A phenylalanine on a loop marks the binding site of this target, a DUF1934 domain-containing protein from Bacillaceae. In the starting design, a 66-residue minibinder, the helices gathered around that ring, while an N-terminal strand paired with a target strand on either side.

Target sequence: MELIVFGRYFQKENASYLQYEEVLEEVGAVRTIVKVSEGEMLILRSGAIKMRLPFQLQQKLTGSYEMPFGVFETATLARKMEFVPSQEHGHAVGQIEIVYDFEMQGSHAGTYHLQIHFQPDHM

Starting binder: MKIIIKSGPPPSPEEIRELVRQLAKDILKNLTGEQREKLQAYAAENHPEMTLQEVIEYLIMLNLQI

In silico complex, binder last:
Amino acid sequence: MELIVFGRYFQKENASYLQYEEVLEEVGAVRTIVKVSEGEMLILRSGAIKMRLPFQLQQKLTGSYEMPFGVFETATLARKMEFVPSQEHGHAVGQIEIVYDFEMQGSHAGTYHLQIHFQPDHM
Amino acid sequence: MKIIIKSGPPPSPEEIRELVRQLAKDILKNLTGEQREKLQAYAAENHPEMTLQEVIEYLIMLNLQI
Repeated sequence: MELIVFGRYFQKENASYLQYEEVLEEVGAVRTIVKVSEGEMLILRSGAIKMRLPFQLQQKLTGSYEMPFGVFETATLARKMEFVPSQEHGHAVGQIEIVYDFEMQGSHAGTYHLQIHFQPDHM
Repeated sequence: MKIIIKSGPPPSPEEIRELVRQLAKDILKNLTGEQREKLQAYAAENHPEMTLQEVIEYLIMLNLQI
């Protein structure tokens, strides 16, 4: 699946943040924050979907997914985490890659590849 | 800022659907009475042609497919 959205990238207090919004059909508006700090990544989604997915290499970390009828425990184990920030013509560009095993309520739900590229609007 | 997100399904989409189906079945089986009532209300309002199982599968898939 490929998705193109528009958002913001900024750095604050030794962490990098990527923020964007999307509208999911039949669900509604969702705001996503990807926080990258030393040895850690965090994905937060809020709005029509509420979830918190933490990542550290080779460590199984507990997160959450709030559905309309309850909050469910997740677990994420990052097999690969890469953050490659850069600049082109004085503008921020870069990529984030996470490969992770996902569990919900103690049950394995697959291995997932997430790649995020960010760049100026016209590049 | 233009942001391009690529989220790959696992190599076997059929395997993921079966994992999600089983996960949804376990969640539905273990709901509290209050959670089940909320699920029923949500499903009736938002997904009236889906079974409760299918609603849970759908919501799980949203979390897995950024």

All structures and changes in binding described here were predicted, not measured. Each trial altered the current lead, meaning the best design up to that point.

## Trial 1: Leu23→Arg/Leu62→Lys

When Leu23→Arg/Leu62→Lys was introduced into the starting design, predicted binding was weakened. Leu23, in the binder's first helix, had rested on target Met104, and Leu62, in the third, on target Val27 and Ile49. The variant could not be placed reliably, but charged groups probably suited at least one of these nonpolar patches poorly.

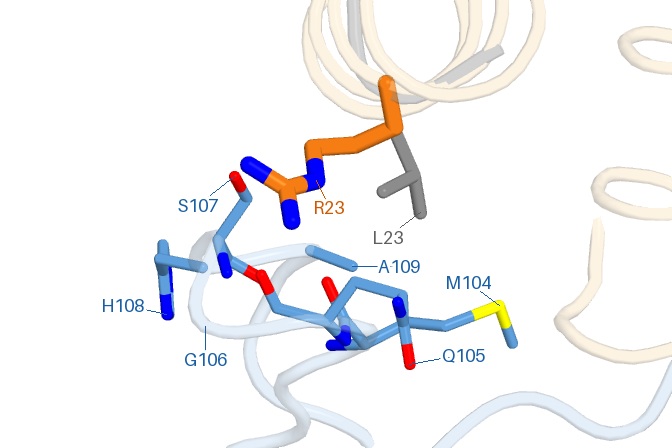
Leu23→Arg laid onto the earlier pose near target Met104, Ser107 and Ala109, with the old side chain gray, the new one orange and target residues blue. Here and below, any dashes link polar atoms that lie close in one sampled model; the discussion ignores those that don't recur across predictions.

## Trial 2: Leu19→Tyr/Ile66→Arg

With Leu19→Tyr/Ile66→Arg, binding was expected to stay level with the current lead. The first-helix tyrosine lay against target His108, Ala109 and Gly110, which leucine had only grazed. The C-terminal arginine exchanged contact with target Leu114 for Leu3, Leu24, Arg45 and a salt bridge to Glu22. Losses elsewhere, including binder Leu59 against target Phe69, may have offset these gains, and neither change was kept.

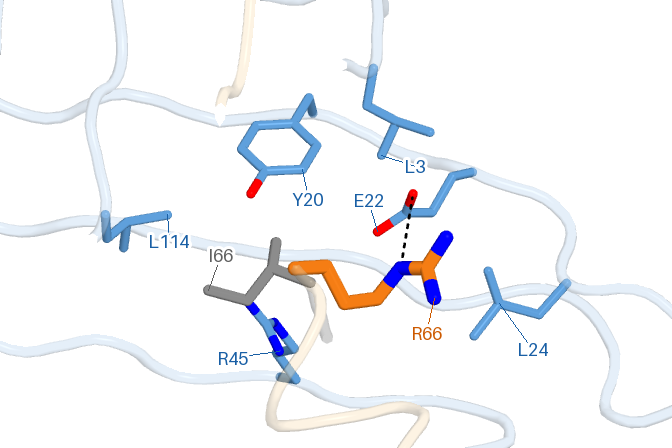
Ile66→Arg among target Leu3, Glu22, Leu24, Arg45 and Leu114.

## Trial 3: Leu62→Lys

Leu62→Lys alone appeared to impair modelled binding. No dependable complex emerged, but the leucine's partners, target Val27 and Ile49, offered nothing to compensate a charge. This change could have been enough to account for the first trial's result.

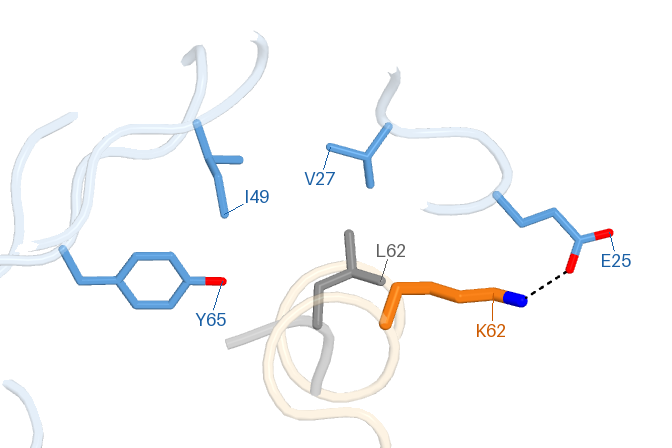
Leu62→Lys beside target Val27 and Ile49.

## Trial 4: Gln35→Met

When Gln35→Met was made in the second helix, predicted binding weakened. The glutamine had merely brushed target Phe69, Gly70 and Phe72, and the variant's placement was uncertain, so the contacts did not explain the loss.

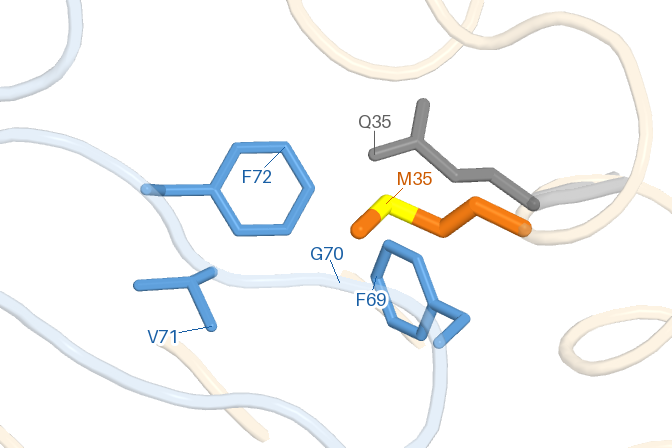
Gln35→Met laid onto the earlier pose near target Phe69, Gly70 and Phe72.

## Trial 5: Leu64→Gly

The Leu64→Gly variant was expected to bind less well than the current lead. Leu64, in the third helix, had nestled against target Phe102 and Tyr112. Although no trustworthy structure was obtained, glycine presumably left those rings uncovered and may also have loosened the helix.

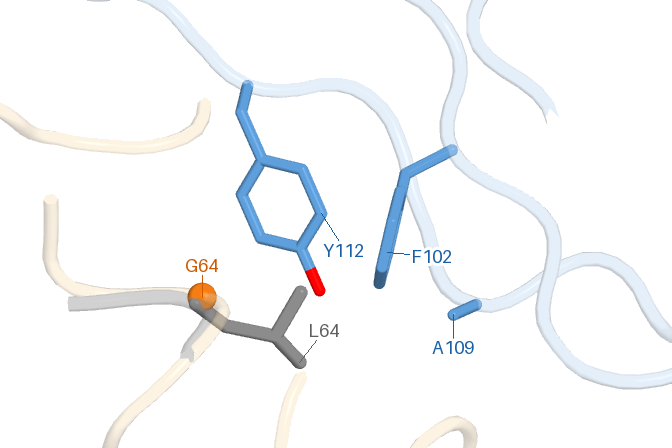
Leu64→Gly beside target Phe102 and Tyr112.

## Trial 6: Gln35→Phe

Gln35→Phe appeared to impair predicted binding, and left the binding geometry unresolved. Like methionine, phenylalanine drew no benefit from the nearby target Phe69 and Phe72. This peripheral position may have preferred a polar residue, for reasons its faint contacts did not reveal.

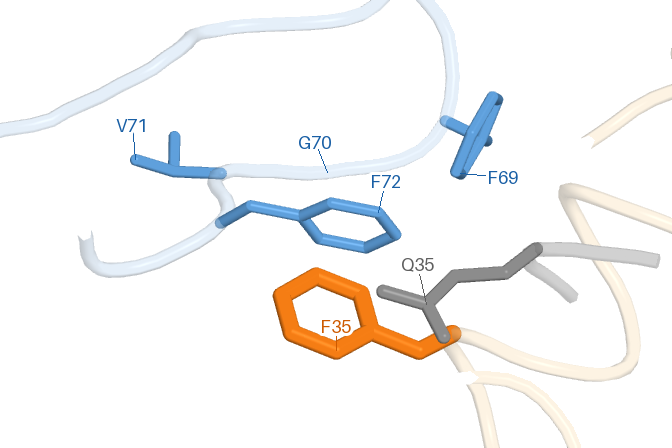
Gln35→Phe near target Phe69, Gly70 and Phe72.

## Trial 7: Lys6→Asp

When Lys6→Asp was introduced into the binder's strand, computed binding was weakened. The lysine had lain against target Glu2 while its backbone paired with target Gln115. Aspartate, a poor strand former, would have put like charges side by side. That may have been costly in this design, though no reliable model was available to show it.

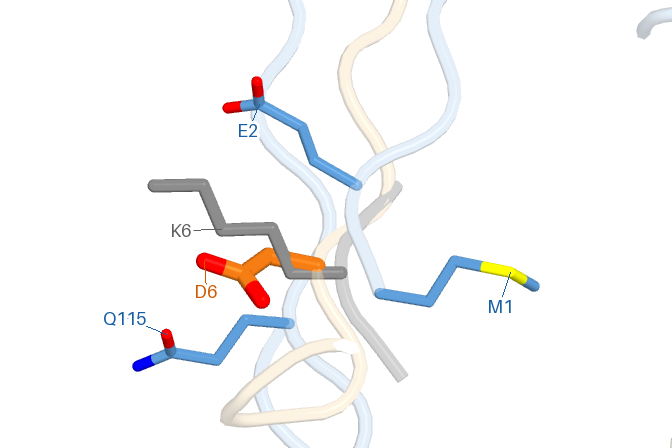
Lys6→Asp beside target Glu2 and Gln115.

## Trial 8: Leu23→Val/Leu59→Tyr

With Leu23→Val/Leu59→Tyr, binding was expected to decrease. Binder Leu23 had touched target Met104, while Leu59, in the third helix, had met target Met67 and Phe69 and hydrogen-bonded through its backbone to Tyr65. Valine may have been too short or tyrosine too bulky, but the pose was doubtful and the effects could not be separated.

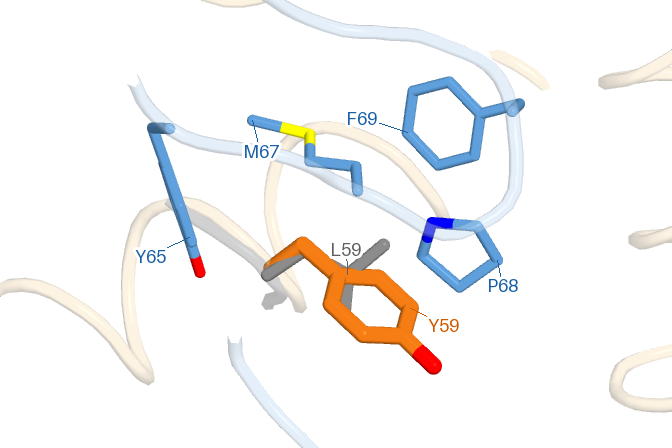
Leu59→Tyr near target Tyr65, Met67 and Phe69.

## Trial 9: Ile5→Asn/Lys6→His

Ile5→Asn/Lys6→His appeared to impair predicted binding severely, and no credible complex was found. Binder Ile5 had paired with the backbone of target Leu3 and set its side chain among Leu3, Tyr20 and Ile116. A polar amide in that hydrophobic cluster plausibly unsettled the strand, although replacing the lysine beside target Glu2 may have contributed.

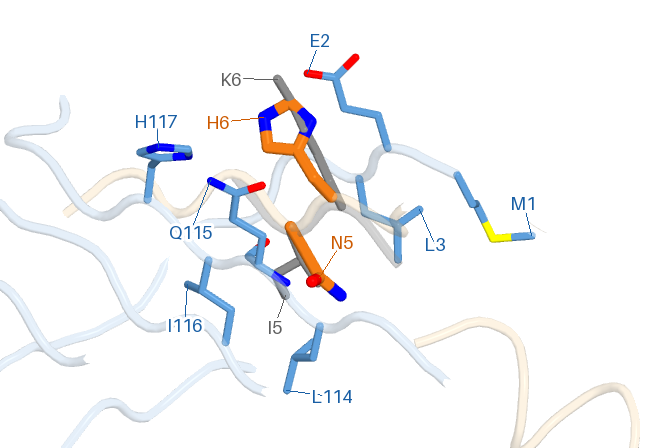
Ile5→Asn/Lys6→His among target Glu2, Leu3, Gln115 and Ile116.

## Trial 10: Ile56→Thr/Tyr58→Arg

When Ile56→Thr/Tyr58→Arg was placed in the third helix, predicted binding fell. Binder Ile56 had leaned on target Phe69, and Tyr58 had covered target Val27 while hydrogen-bonding to the backbone of Glu25. The new contacts could not be established, but either more polar replacement might have eroded hydrophobic packing.

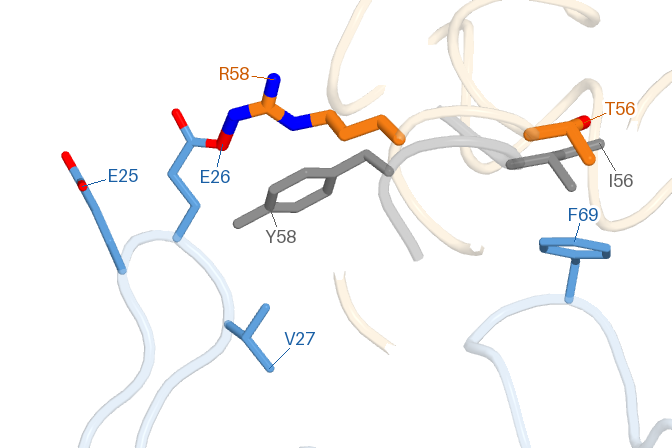
Ile56→Thr/Tyr58→Arg near target Glu25, Val27 and Phe69.

## Trial 11: Leu31→Val

Once Leu31→Val was made, binding was expected to decrease relative to the current lead, still the starting design. From a binder loop, Leu31 had reached target Phe69 and Phe72. The variant's geometry was uncertain, but valine, though also nonpolar, may have lacked the length or shape to meet the rings.

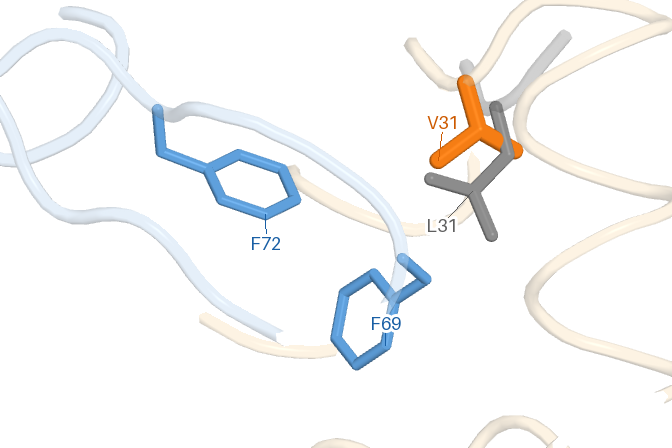
Leu31→Val beside target Phe69 and Phe72.

## Trial 12: Pro10→Glu/Asn63→Gly

Pro10→Glu/Asn63→Gly appeared to improve predicted binding greatly, and the variant became the current lead. Pro10, in the loop after the binder's strand, had scarcely reached the target. Glutamate formed a backbone hydrogen bond with target Thr111, hydrogen-bonded to His113, and lay against both and Val99. Unlike proline it has a backbone NH, which may have helped extend the strand pairing.

In the third helix, Gly63 gave up asparagine's contact with target Tyr65 and made a backbone hydrogen bond to target Arg45. Binder Ile27 also reached target Met104, while binder Leu59 left target Phe69. Neither change was tested alone, so the credit belonged to the pair.

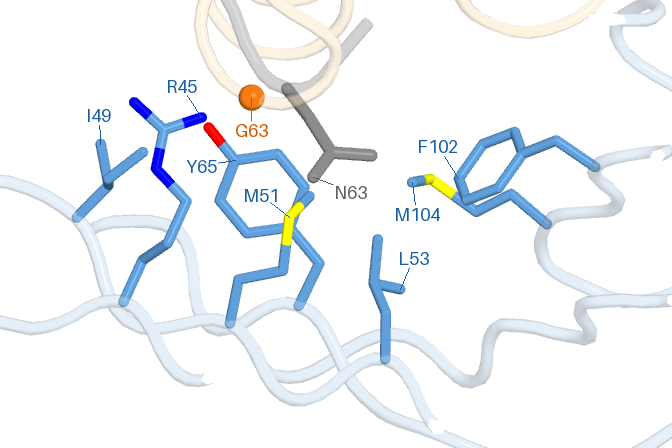
Asn63→Gly near target Arg45, Tyr65 and Phe102.

## Trial 13: Leu23→Ile/His47→Arg

When Leu23→Ile/His47→Arg was introduced, predicted binding improved, and both changes were carried forward. Ile23 kept target Met104 and added Ser107 and Ala109. In a binder loop, Arg47 formed a salt bridge with target Glu26 and a hydrogen bond to its backbone, where histidine had made only glancing contact. Better shape fit, charge pairing or both could have been responsible, outweighing losses such as binder Leu31 against target Phe72.

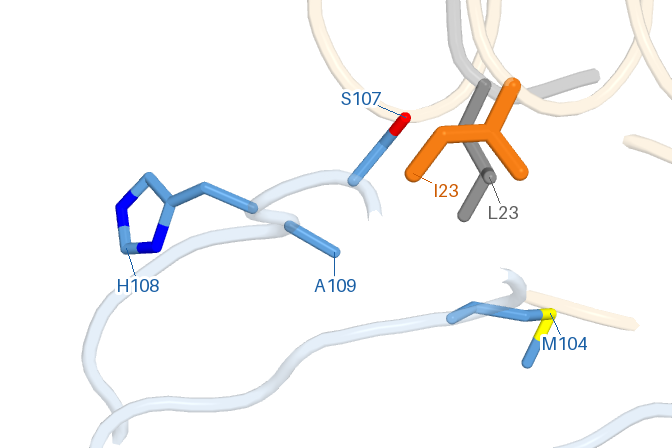
Leu23→Ile beside target Met104, Ser107 and Ala109.

## Trial 14: Pro11→Gln

With Pro11→Gln, binding was expected to increase, and this variant became the current lead. The loop proline had made no lasting contact, whereas glutamine settled against target Gly110 and hydrogen-bonded to the backbone of Thr111. At the binder's C-terminus, Gln65 gained a backbone hydrogen bond to target Arg45 and Ile66 met target Leu53 and Leu114, although other contacts lapsed, including binder Ile16 with target Tyr112. Part of the benefit may therefore have been indirect.

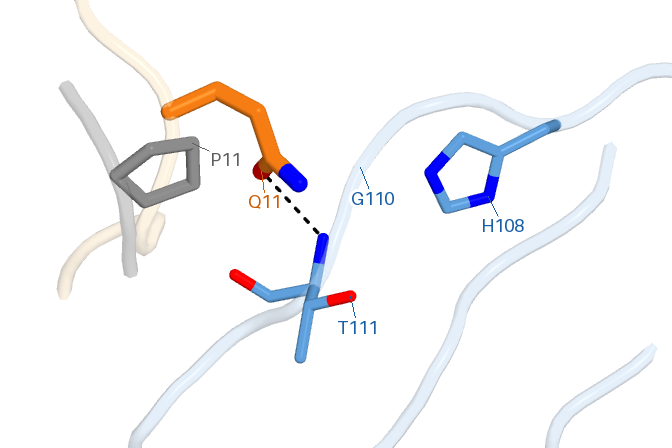
Pro11→Gln near target Gly110 and Thr111.

## Trial 15: Glu10→Arg/Leu39→Ala

Glu10→Arg/Leu39→Ala appeared to have essentially no effect on computed binding and was not retained. Arg10 lost the contacts with target His113 but kept the backbone bond to Thr111, suggesting that the main chain mattered more here than the charge. In the second helix, Ala39 still touched target Phe69, though binder Ile27 no longer did.

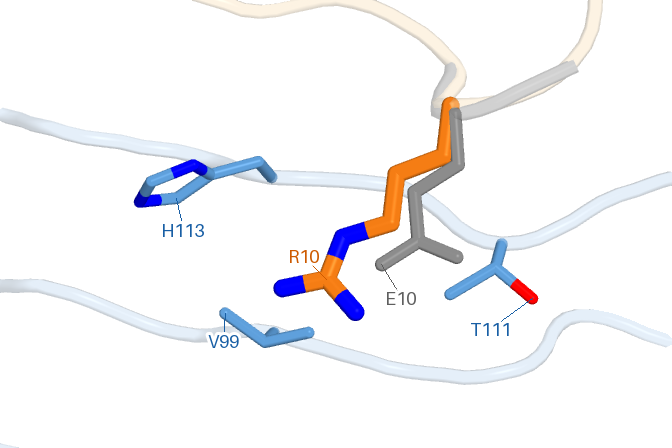
Glu10→Arg beside target Val99, Thr111 and His113.

## Trial 16: Ile3→Ala

When Ile3→Ala was introduced into the strand, predicted binding was essentially unchanged, and the current lead stood. Alanine preserved the backbone pairing with target Val5 and touched Phe118, but lost isoleucine's packing against Val5, Gly7, Leu18 and Tyr20. Neighbours may have compensated, since binder Met1 picked up target Gly7 and Leu18, and binder Ile5 picked up target Val5.

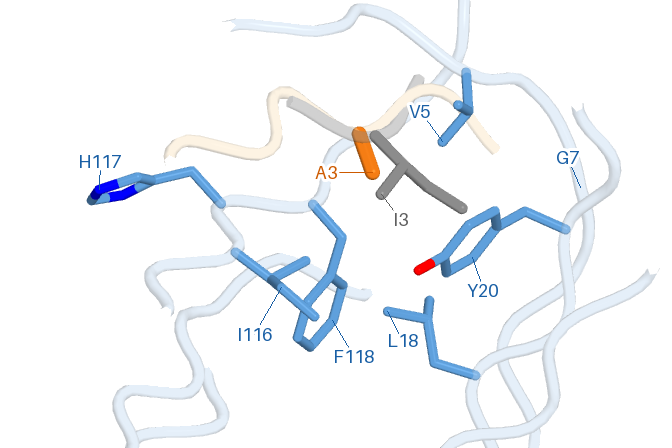
Ile3→Ala among target Val5, Leu18, Tyr20 and Phe118.

## Trial 17: Lys6→Asp/Arg47→Lys

With Lys6→Asp/Arg47→Lys, binding was expected to stay level, and the pair was not adopted. Lys47 maintained the salt bridge to target Glu26, while Asp6 lost contact with target Glu2 but stayed paired with Gln115. The same aspartate had been unfavorable in the starting design, so the interface as it now stood may have been better able to absorb it.

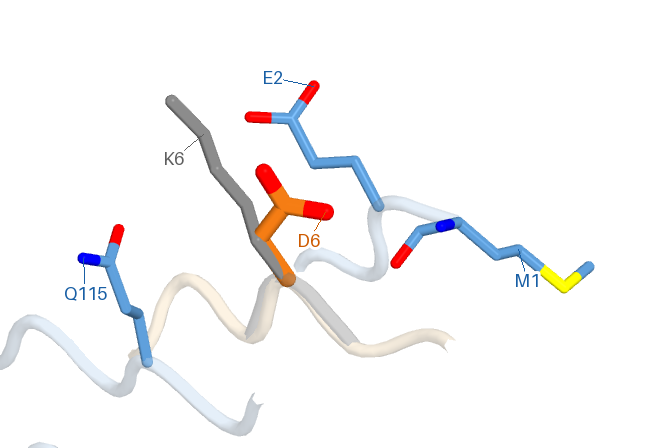
Lys6→Asp near target Met1, Glu2 and Gln115.

## The preferred design and its interface

The best design was that of trial 14, carrying Pro10→Glu/Pro11→Gln/Leu23→Ile/His47→Arg/Asn63→Gly. It was predicted to bind far better than the start, with a confidently modelled interface.

Final binder: MKIIIKSGPEQSPEEIRELVRQIAKDILKNLTGEQREKLQAYAAENRPEMTLQEVIEYLIMLGLQI

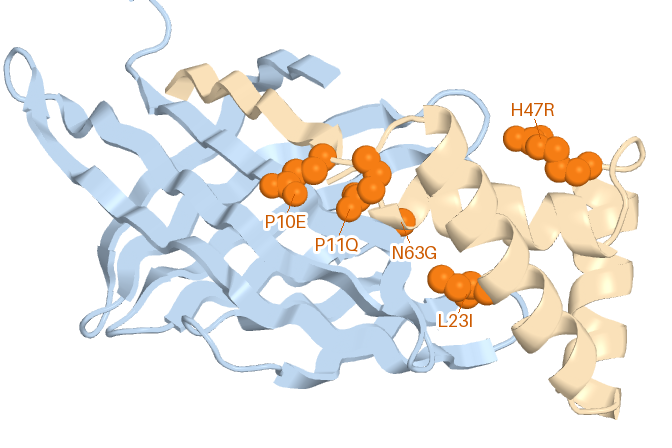
The whole final complex, with the target pale blue, the binder pale orange and side chains that differ from the start as orange spheres.

The predictions favored a binder strand paired along both edges, with a hydrophobic residue at position 5 facing target Leu3, Tyr20 and Ile116. Position 3 tolerated alanine. In the following loop, they favored residues other than proline at 10 and 11, able to hydrogen-bond with target Thr111.

Across the helical region, they favored nonpolar side chains of matching size: binder Leu31, Ile56 and Leu59 around target Phe69, Leu62 against target Val27 and Ile49, and Leu64 against target Phe102 and Tyr112. Isoleucine at 23, glycine at 63 and a positive charge at 47 opposite target Glu26 also belonged to the preferred pattern, although these, like positions 5, 10, 56 and 59, were varied only in pairs.

The changes the predictions argued against were lysine at 62, shorter side chains at 31 or 64, large hydrophobic residues at 35 and, most strongly, asparagine at 5 together with histidine at 6. Aspartate at 6, beside target Glu2, was at best tolerated.